Substitutions in an antibody Fv modelled against DNA polymerase III subunit delta

The Fv covers a surface of helices and adjoining loops on DNA polymerase III subunit delta from Lewinellaceae, where basic side chains lie among aromatic and small ones. The target sequence may represent a single domain of the protein. None of these binders has been made or assayed, and all structures and binding effects are computational predictions.

Target: MLPFNLIGQPERSDALARLSPARDLPLLVVYYGELSRRAFLQRILAAAGYRDPGTELHLLEWPLDQPLDLAGLVRELAVTKVILFGYDPGRLGLHFEVANYFPLQLGGVRYLLADSLEFIEQTKEAGDSRAAGALWNAVKQGFTRKQ

Starting design: VH: EVQLVQSGAEVKKPGASVKVSCKASGYSLYYAEIYWVRQAPGQGLEWIGEIVQIISLENFNEKFKSRATLTVDTSTSTAYLELSSLRSEDTAVYYCARDIEDNYWGQGTLVTVSS VL: DIQMTQSPSSLSASVGDRVTITCKASQNIVYNLAWFQQKPGKAPKGLIRSTDILESGVPSRFSGSGSGTDFTLTISSLQPEDFATYYCQQQYGGILTFGQGTKVEIK

Folding the sequences together gives this model.
Amino acid sequence: MLPFNLIGQPERSDALARLSPARDLPLLVVYYGELSRRAFLQRILAAAGYRDPGTELHLLEWPLDQPLDLAGLVRELAVTKVILFGYDPGRLGLHFEVANYFPLQLGGVRYLLADSLEFIEQTKEAGDSRAAGALWNAVKQGFTRKQ
Amino acid sequence: EVQLVQSGAEVKKPGASVKVSCKASGYSLYYAEIYWVRQAPGQGLEWIGEIVQIISLENFNEKFKSRATLTVDTSTSTAYLELSSLRSEDTAVYYCARDIEDNYWGQGTLVTVSS
Amino acid sequence: DIQMTQSPSSLSASVGDRVTITCKASQNIVYNLAWFQQKPGKAPKGLIRSTDILESGVPSRFSGSGSGTDFTLTISSLQPEDFATYYCQQQYGGILTFGQGTKVEIK
Repeated sequence: MLPFNLIGQPERSDALARLSPARDLPLLVVYYGELSRRAFLQRILAAAGYRDPGTELHLLEWPLDQPLDLAGLVRELAVTKVILFGYDPGRLGLHFEVANYFPLQLGGVRYLLADSLEFIEQTKEAGDSRAAGALWNAVKQGFTRKQ
Repeated sequence: EVQLVQSGAEVKKPGASVKVSCKASGYSLYYAEIYWVRQAPGQGLEWIGEIVQIISLENFNEKFKSRATLTVDTSTSTAYLELSSLRSEDTAVYYCARDIEDNYWGQGTLVTVSS
Repeated sequence: DIQMTQSPSSLSASVGDRVTITCKASQNIVYNLAWFQQKPGKAPKGLIRSTDILESGVPSRFSGSGSGTDFTLTISSLQPEDFATYYCQQQYGGILTFGQGTKVEIK
């Protein structure tokens, strides 16, 4: 159908369909991976004060190899904070260079790029907590529920 | 209100171990961090490490990693620092602290290591 | 590890003076810098988090500024209760480090 190809980014419509219709939640978290990585993520969010992530933030599982108009999604959701696990910002339609765990304020939205959940958990289990520590320190500095 | 109360002063010989306790009230140690700092007499502050129980995070200053153990007992709301193979330069006041959204410190525990 | 260097190591000042303490990080830490105050025989007290956010109950004469590697704590009009040692701490990496401290003494 020509109209679909001309008018839309079906990836954003698919992302919105996976999310709550709420437009007053402060945080969008985007990740990929297996269900076991979700449990670890939920524990991080609970430590940050998000005890019920299903109602207190937008949690999006998105394929690593699929592009997304993240800027449009962020505007539609009206979030003020975004955490991205293991993504290249360019693949998500963001045109900035920033290191992991180096927060960026852009257009009224605070962005945090992190390693993948798999990398963070695997290195922690192998006795190297530096990535998990960096994630936690970045989260507590600007991404808690009260911020 | 959040309060951190530490165990009393300790005197140890070189080569021994010490276990300092930090009892929390006013919040759950399962969900929150505790970190540990020490201060040798007349010296500055030195970060030892942190523990965030719910994510199984234990993160250390490399200087202490081989000798320090951080644990939390959620049933008693108590965090612990254990430091082994003590030396005279480990003589210090040891503090526990919480630093998420608000900043709270224990009163400190003096550990003296002498022959 | 990220090294933190404070300047000066000590200073003498009078009540009412404007006091400035600097802290330099060995690498870019964005805004992840905290300031602590410690009086003799007491535990440290958090003053400022995230470069410029005052902790609860901290007087407005305290302020922080900077970004990247260069950070400043300012006391706009020194009061008698402000004579203390001040520490910066980087909070960016997985390993947190303090500066060596700056002692503020009465002139």

Numbering is sequential along each chain and follows no antibody scheme. Binder residues are marked VH or VL, and unmarked residues belong to the target. Each trial modifies the running best, initially the starting design, and is compared with it.

1. VH L57Y is combined with VL L96F. In CDR-H2, VH L57 packs against A132, G133 and W136, while VL L96 in CDR-L3 only grazes N137. Computed binding goes down, and the pair is dropped. VL F96 rests on N137, but VH Y57 leaves W136 as it reaches K124 and S129, and backbone hydrogen bonds from the binder to R43 and S129 disappear. Leucine may fit beside W136 better than tyrosine, although the two substitutions are not separated.

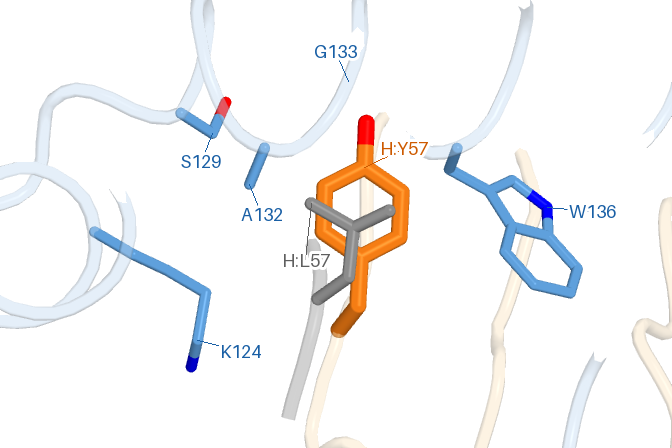
VH L57Y near K124, S129, A132, G133 and W136, with the old side chain in gray, the new one in orange and target residues in blue. Only one of the repeated predictions is pictured each time, with dashes for its possible hydrogen bonds; a bond that most other predictions lack is treated as absent in the text.

2. VL N28Y/S50R replaces a CDR-L1 residue that brushes F102 and a CDR-L2 residue that brushes Q141. Predicted binding is essentially unchanged, so neither is kept. VL Y28 packs on F102, and VL R50 hydrogen-bonds to the Q141 backbone but brings its positive charge close to R110. That repulsion, with the loss of hydrogen bonds to S129 and N137, may offset the gains.

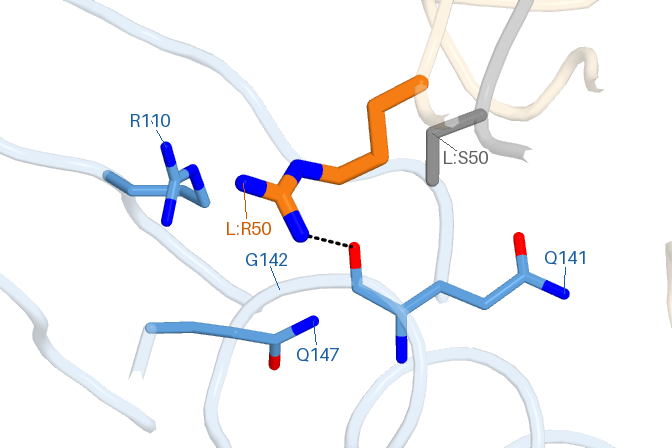
VL S50R with R110, Q141, G142 and Q147.

3. VL L96W enlarges the CDR-L3 leucine that lies just within reach of N137. Computed binding stays about level, and leucine remains. The indole packs against N137 and hydrogen-bonds to it, while VH E101 trades its hydrogen bond to T144 for a salt bridge with K146. The position evidently has room for a large ring but gains little from one.

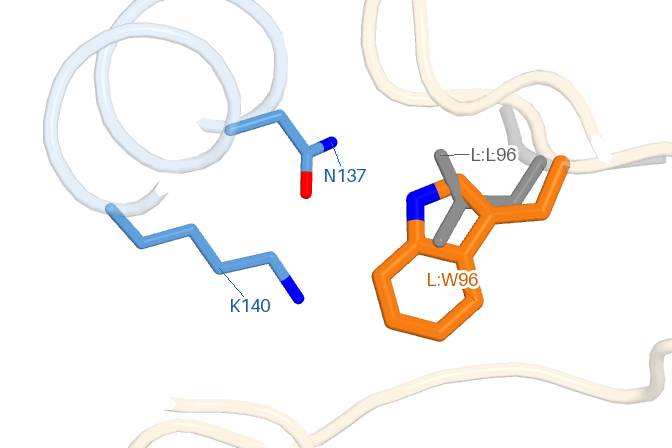
VL L96W beside N137 and K140.

4. VH Y31D/E101I changes a CDR-H1 tyrosine lying against A46 and R51, and a CDR-H3 glutamate that hydrogen-bonds to T144 and touches K146. The pair is computed to be unfavorable and is discarded. The pose shifts, leaving VH D31 only marginally in contact with A46 and A47, and VH I101 with G49 and R51. VH E33 also loses its hold on W136 and K140. Removing either the aromatic packing or the polar contact could have unseated the heavy chain.

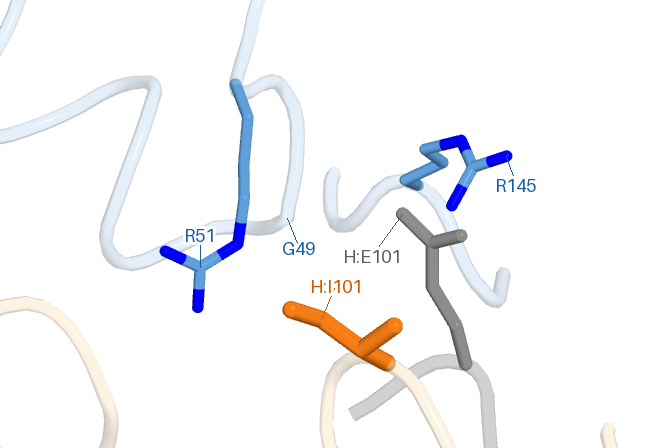
VH E101I with G49, R51 and R145, the old binder laid onto the new pose.

5. VH S56E is made with VL I53T/G94L. VH S56 in CDR-H2 grazes K124, VL I53 in CDR-L2 has no stable contact, and VL G94 in CDR-L3 skims R130, G133, A134 and N137. Predicted binding is improved, and all three enter the running best. VH E56 hydrogen-bonds to K124 through its backbone, VL L94 packs on R130 and G133, and VL T53 stays clear of the target. Salt bridges form from VH E50 to K140 and from VH D102 to K146, though hydrogen bonds to W136, S129 and T144 are lost. Closer packing on the helix and better charge pairing are plausible causes, but no one substitution can be credited.

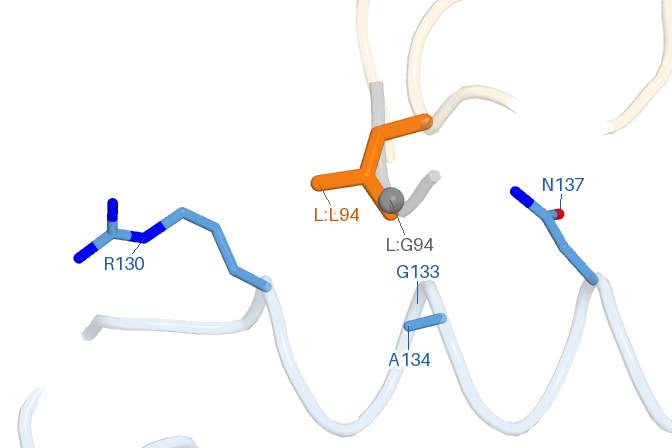
VL G94L with R130, G133, A134 and N137.

6. VH S28T/I55W alters a CDR-H1 serine with no lasting contact and a CDR-H2 isoleucine that packs against R43, I44 and W136, its backbone hydrogen-bonded to K124. Computed binding goes up, and both are carried forward. VH W55 keeps those contacts and extends its packing to F40, K124 and A132, whereas VH T28 only brushes R51. The indole probably fills the largely hydrophobic space between the helices more completely, although threonine may also contribute.

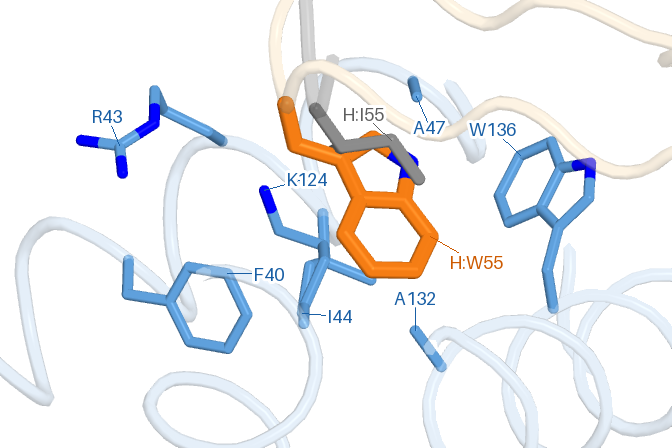
VH I55W among F40, R43, I44, A47, K124, A132 and W136.

7. VH E50D/I54E is combined with VL Q91L. In CDR-H2, VH E50 forms a salt bridge with K140 and VH I54 lies on R43 and A47, while VL Q91 in CDR-L3 hydrogen-bonds to Q141. Predicted binding is greatly reduced, and the running best stands. The complex cannot be modelled reliably, so there are no new contacts to interpret. A shortened acid, a charge placed against A47 and the loss of a hydrogen-bonding amide are all possible causes.

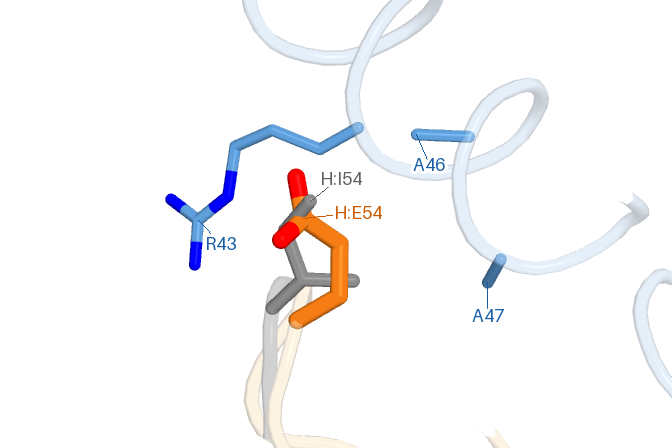
VH I54E with R43, A46 and A47.

8. VL L94S acts alone on the CDR-L3 leucine that packs against R130, G133 and A134. The substitution is computed to be favorable and joins the running best. Serine still touches R130 and G133. VH E50 gains a hydrogen bond to N137, VH N59 packs on S129 and framework residue VH K65 bonds to the G127 backbone, while the salt bridge from VH D102 to K146 is lost. A small side chain may maintain contact with the helix while letting neighboring residues settle closer.

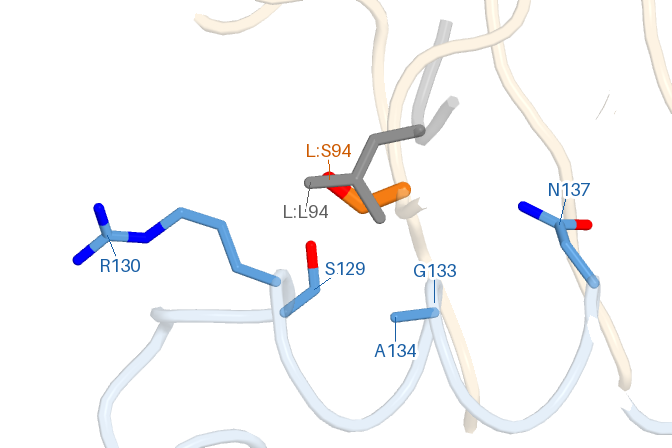
VL L94S with S129, R130, G133, A134 and N137.

9. VH E33A is paired with VL S94G. VH E33 in CDR-H1 packs on W136 and K140, hydrogen-bonding to the first and forming a salt bridge with the second; VL S94 rests on R130 and G133. Computed binding goes down sharply, and neither is retained. VH A33 keeps only the packing on W136, and VL G94 makes just glancing contact with the helix. VH D99 takes up a salt bridge with K140, apparently without compensating. The missing carboxylate is a likely cause, but the return to glycine may share the cost.

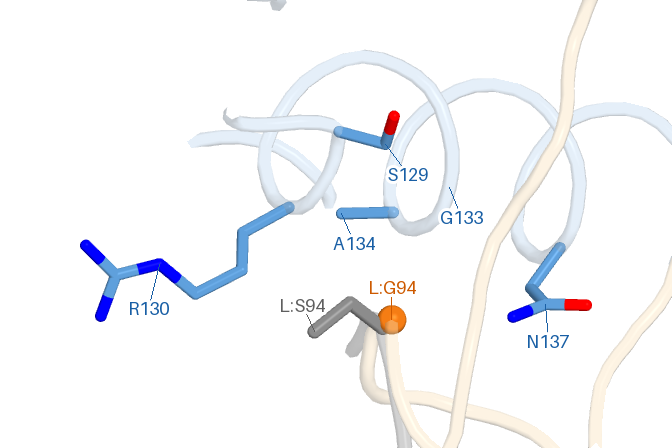
VL S94G with S129, R130, G133, A134 and N137.

10. VH W55I is made with VL Y31W/N32D. VH W55 spans F40, R43, I44, K124, A132 and W136. In CDR-L1, VL Y31 packs on P103 and R110 and hydrogen-bonds to R110, while VL N32 touches Q141. The combination is computed to be strongly unfavorable and is dropped. VH I55 reaches only R43, I44 and W136. VL W31 spreads onto L104 and Q105 but lacks the hydrogen bond, and VL D32 makes little contact. Reduced filling between the helices would agree with trial 6, though the VL substitutions may matter as well.

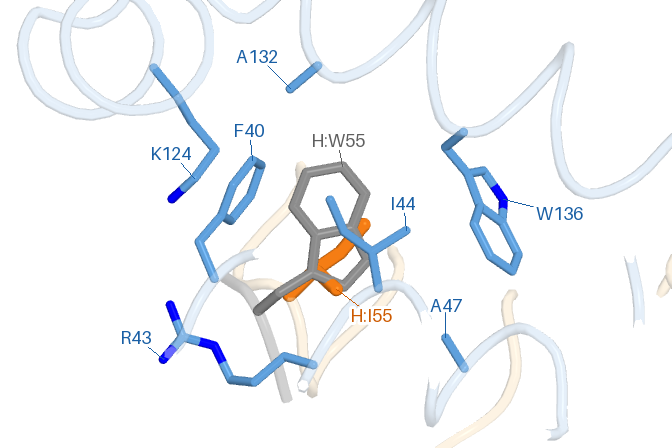
VH W55I among F40, R43, I44, A47, K124, A132 and W136.

11. VH E33W accompanies VL L33S, replacing the glutamate that bonds to W136 and K140 and a CDR-L1 leucine with no steady target contact. Predicted binding is much reduced, so the running best is unaltered. VH W33 packs on both target residues but forms neither the hydrogen bond nor the salt bridge, and VL S33 remains off the interface. With trial 9, this suggests that packing cannot replace the carboxylate. Neither trial isolates it, however, and VL L33 may help support its own loop.

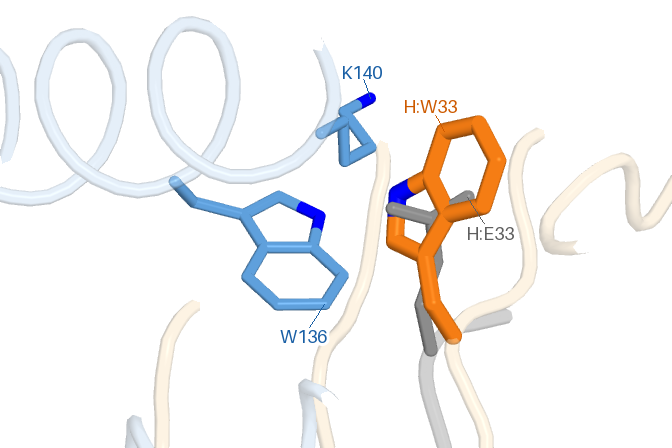
VH E33W beside W136 and K140.

12. VH I54F/L57S is combined with VL G93I. VH I54 lies on R43 and A47, VH L57 on A132 and W136, and the backbone of VL G93 in CDR-L3 hydrogen-bonds to N137. Computed binding goes down steeply, and all three are discarded. No dependable binding geometry emerges, so contacts cannot explain the result. Phenylalanine may crowd the helix, serine offers less hydrophobic surface, and isoleucine may not tolerate the backbone shape that glycine allows.

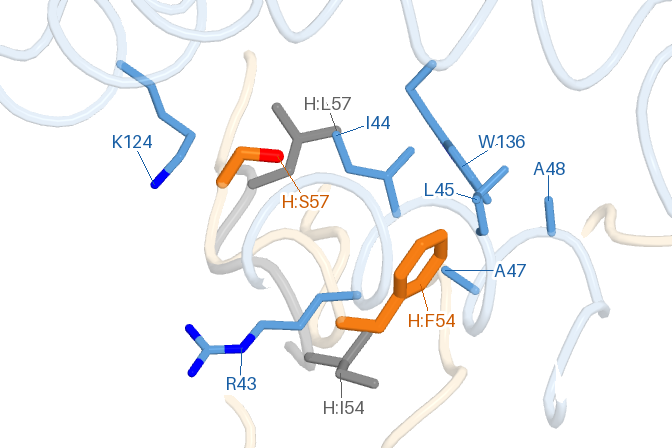
VH I54F/L57S with R43, I44, A47, K124 and W136, the variant laid onto the earlier design's pose.

13. VH V52L lengthens a CDR-H2 side chain that packs on W136. Predicted binding is reduced, and valine stays. Leucine additionally reaches A47, but VH I54 loses that same contact. VH W55 gives up its packing on K124 as it meets I120 and L135, and VH E50 no longer bonds to N137. The extra bulk appears to displace neighbors in an already well-filled site.

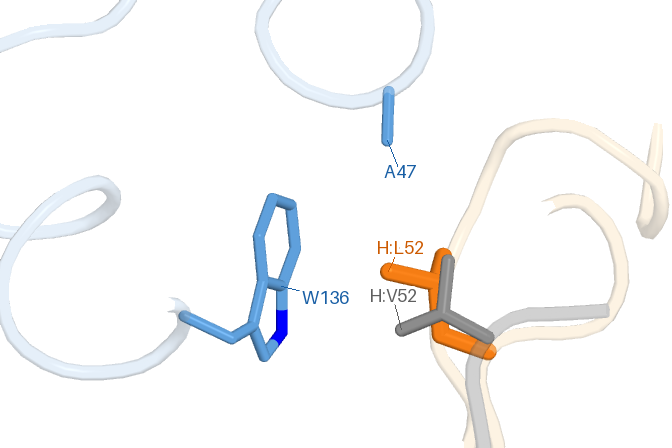
VH V52L with A47 and W136.

14. VL Y92F removes the hydroxyl from a CDR-L3 tyrosine that lies against Y101 and F102. Predicted binding is practically unchanged, and tyrosine is retained. Phenylalanine packs on the same residues, which suggests that the ring provides the useful contact and the hydroxyl adds little.

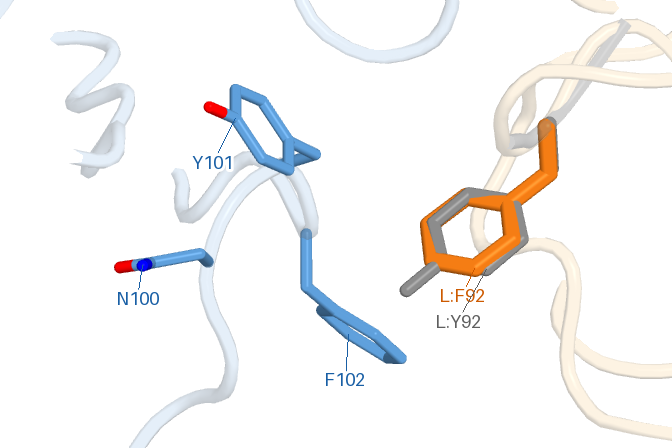
VL Y92F with N100, Y101 and F102.

15. VH W55Y puts a smaller ring in place of the tryptophan that contacts F40, R43, I44, K124, A132 and W136. Computed binding goes down, and the substitution is not kept. Tyrosine hydrogen-bonds to the A132 backbone but loses R43 and K124, which now form salt bridges with VH E56. These polar gains seem not to repay the lost packing. As a single substitution, this directly supports a preference for tryptophan over tyrosine here.

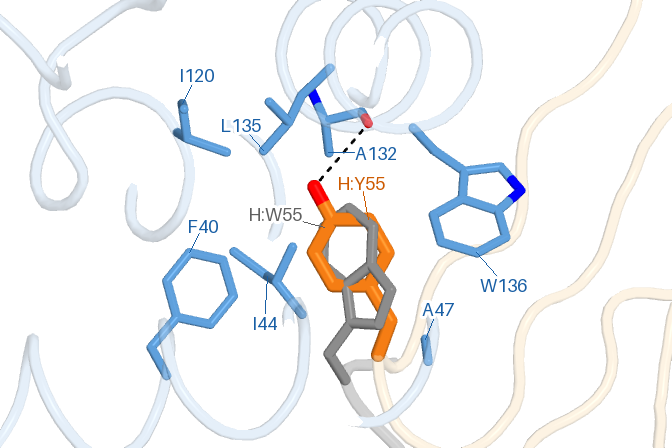
VH W55Y among F40, I44, A47, I120, A132, L135 and W136.

The best design overall is that of trial 8, which differs from the start by VH S28T/I55W/S56E and VL I53T/G94S. Its predicted binding is greatly improved over the starting design, and its interface is modelled with confidence.

Final design: VH: EVQLVQSGAEVKKPGASVKVSCKASGYTLYYAEIYWVRQAPGQGLEWIGEIVQIWELENFNEKFKSRATLTVDTSTSTAYLELSSLRSEDTAVYYCARDIEDNYWGQGTLVTVSS VL: DIQMTQSPSSLSASVGDRVTITCKASQNIVYNLAWFQQKPGKAPKGLIRSTDTLESGVPSRFSGSGSGTDFTLTISSLQPEDFATYYCQQQYGSILTFGQGTKVEIK

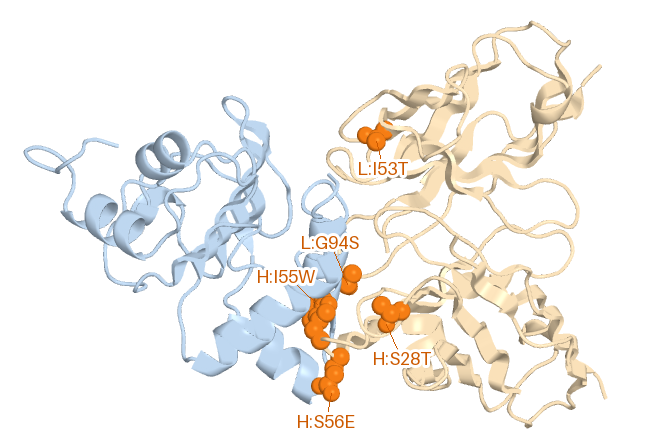
The whole final complex, with the target in pale blue, the binder in pale orange and the side chains that differ from the start as orange spheres.

Against this target, the predictions favor a closely fitted hydrophobic CDR-H2. VH W55 fills the space bounded by F40, I44, A132 and W136, and compact VH V52 suits W136 better than leucine. Aliphatic VH I54 and VH L57 complete this patch, although their replacements were tried only in combination. With the same caveat, the predictions favor glutamate at VH 33 to engage W136 and K140, and retention of VH Y31 against R51 and VH E101 beside K146.

On the light chain, they favor serine over leucine at VL 94, facing R130 and G133. Either tyrosine or phenylalanine serves at VL 92 against Y101 and F102, while VL Y31, VL Q91 and VL G93 supply modelled hydrogen bonds to R110, Q141 and N137. Tryptophan at VL 96 brings no predicted gain, nor does the pair that places arginine near R110. The changes to avoid are those that shrink VH W55, crowd its neighbors or remove the carboxylate from VH 33, even when they create new contacts elsewhere.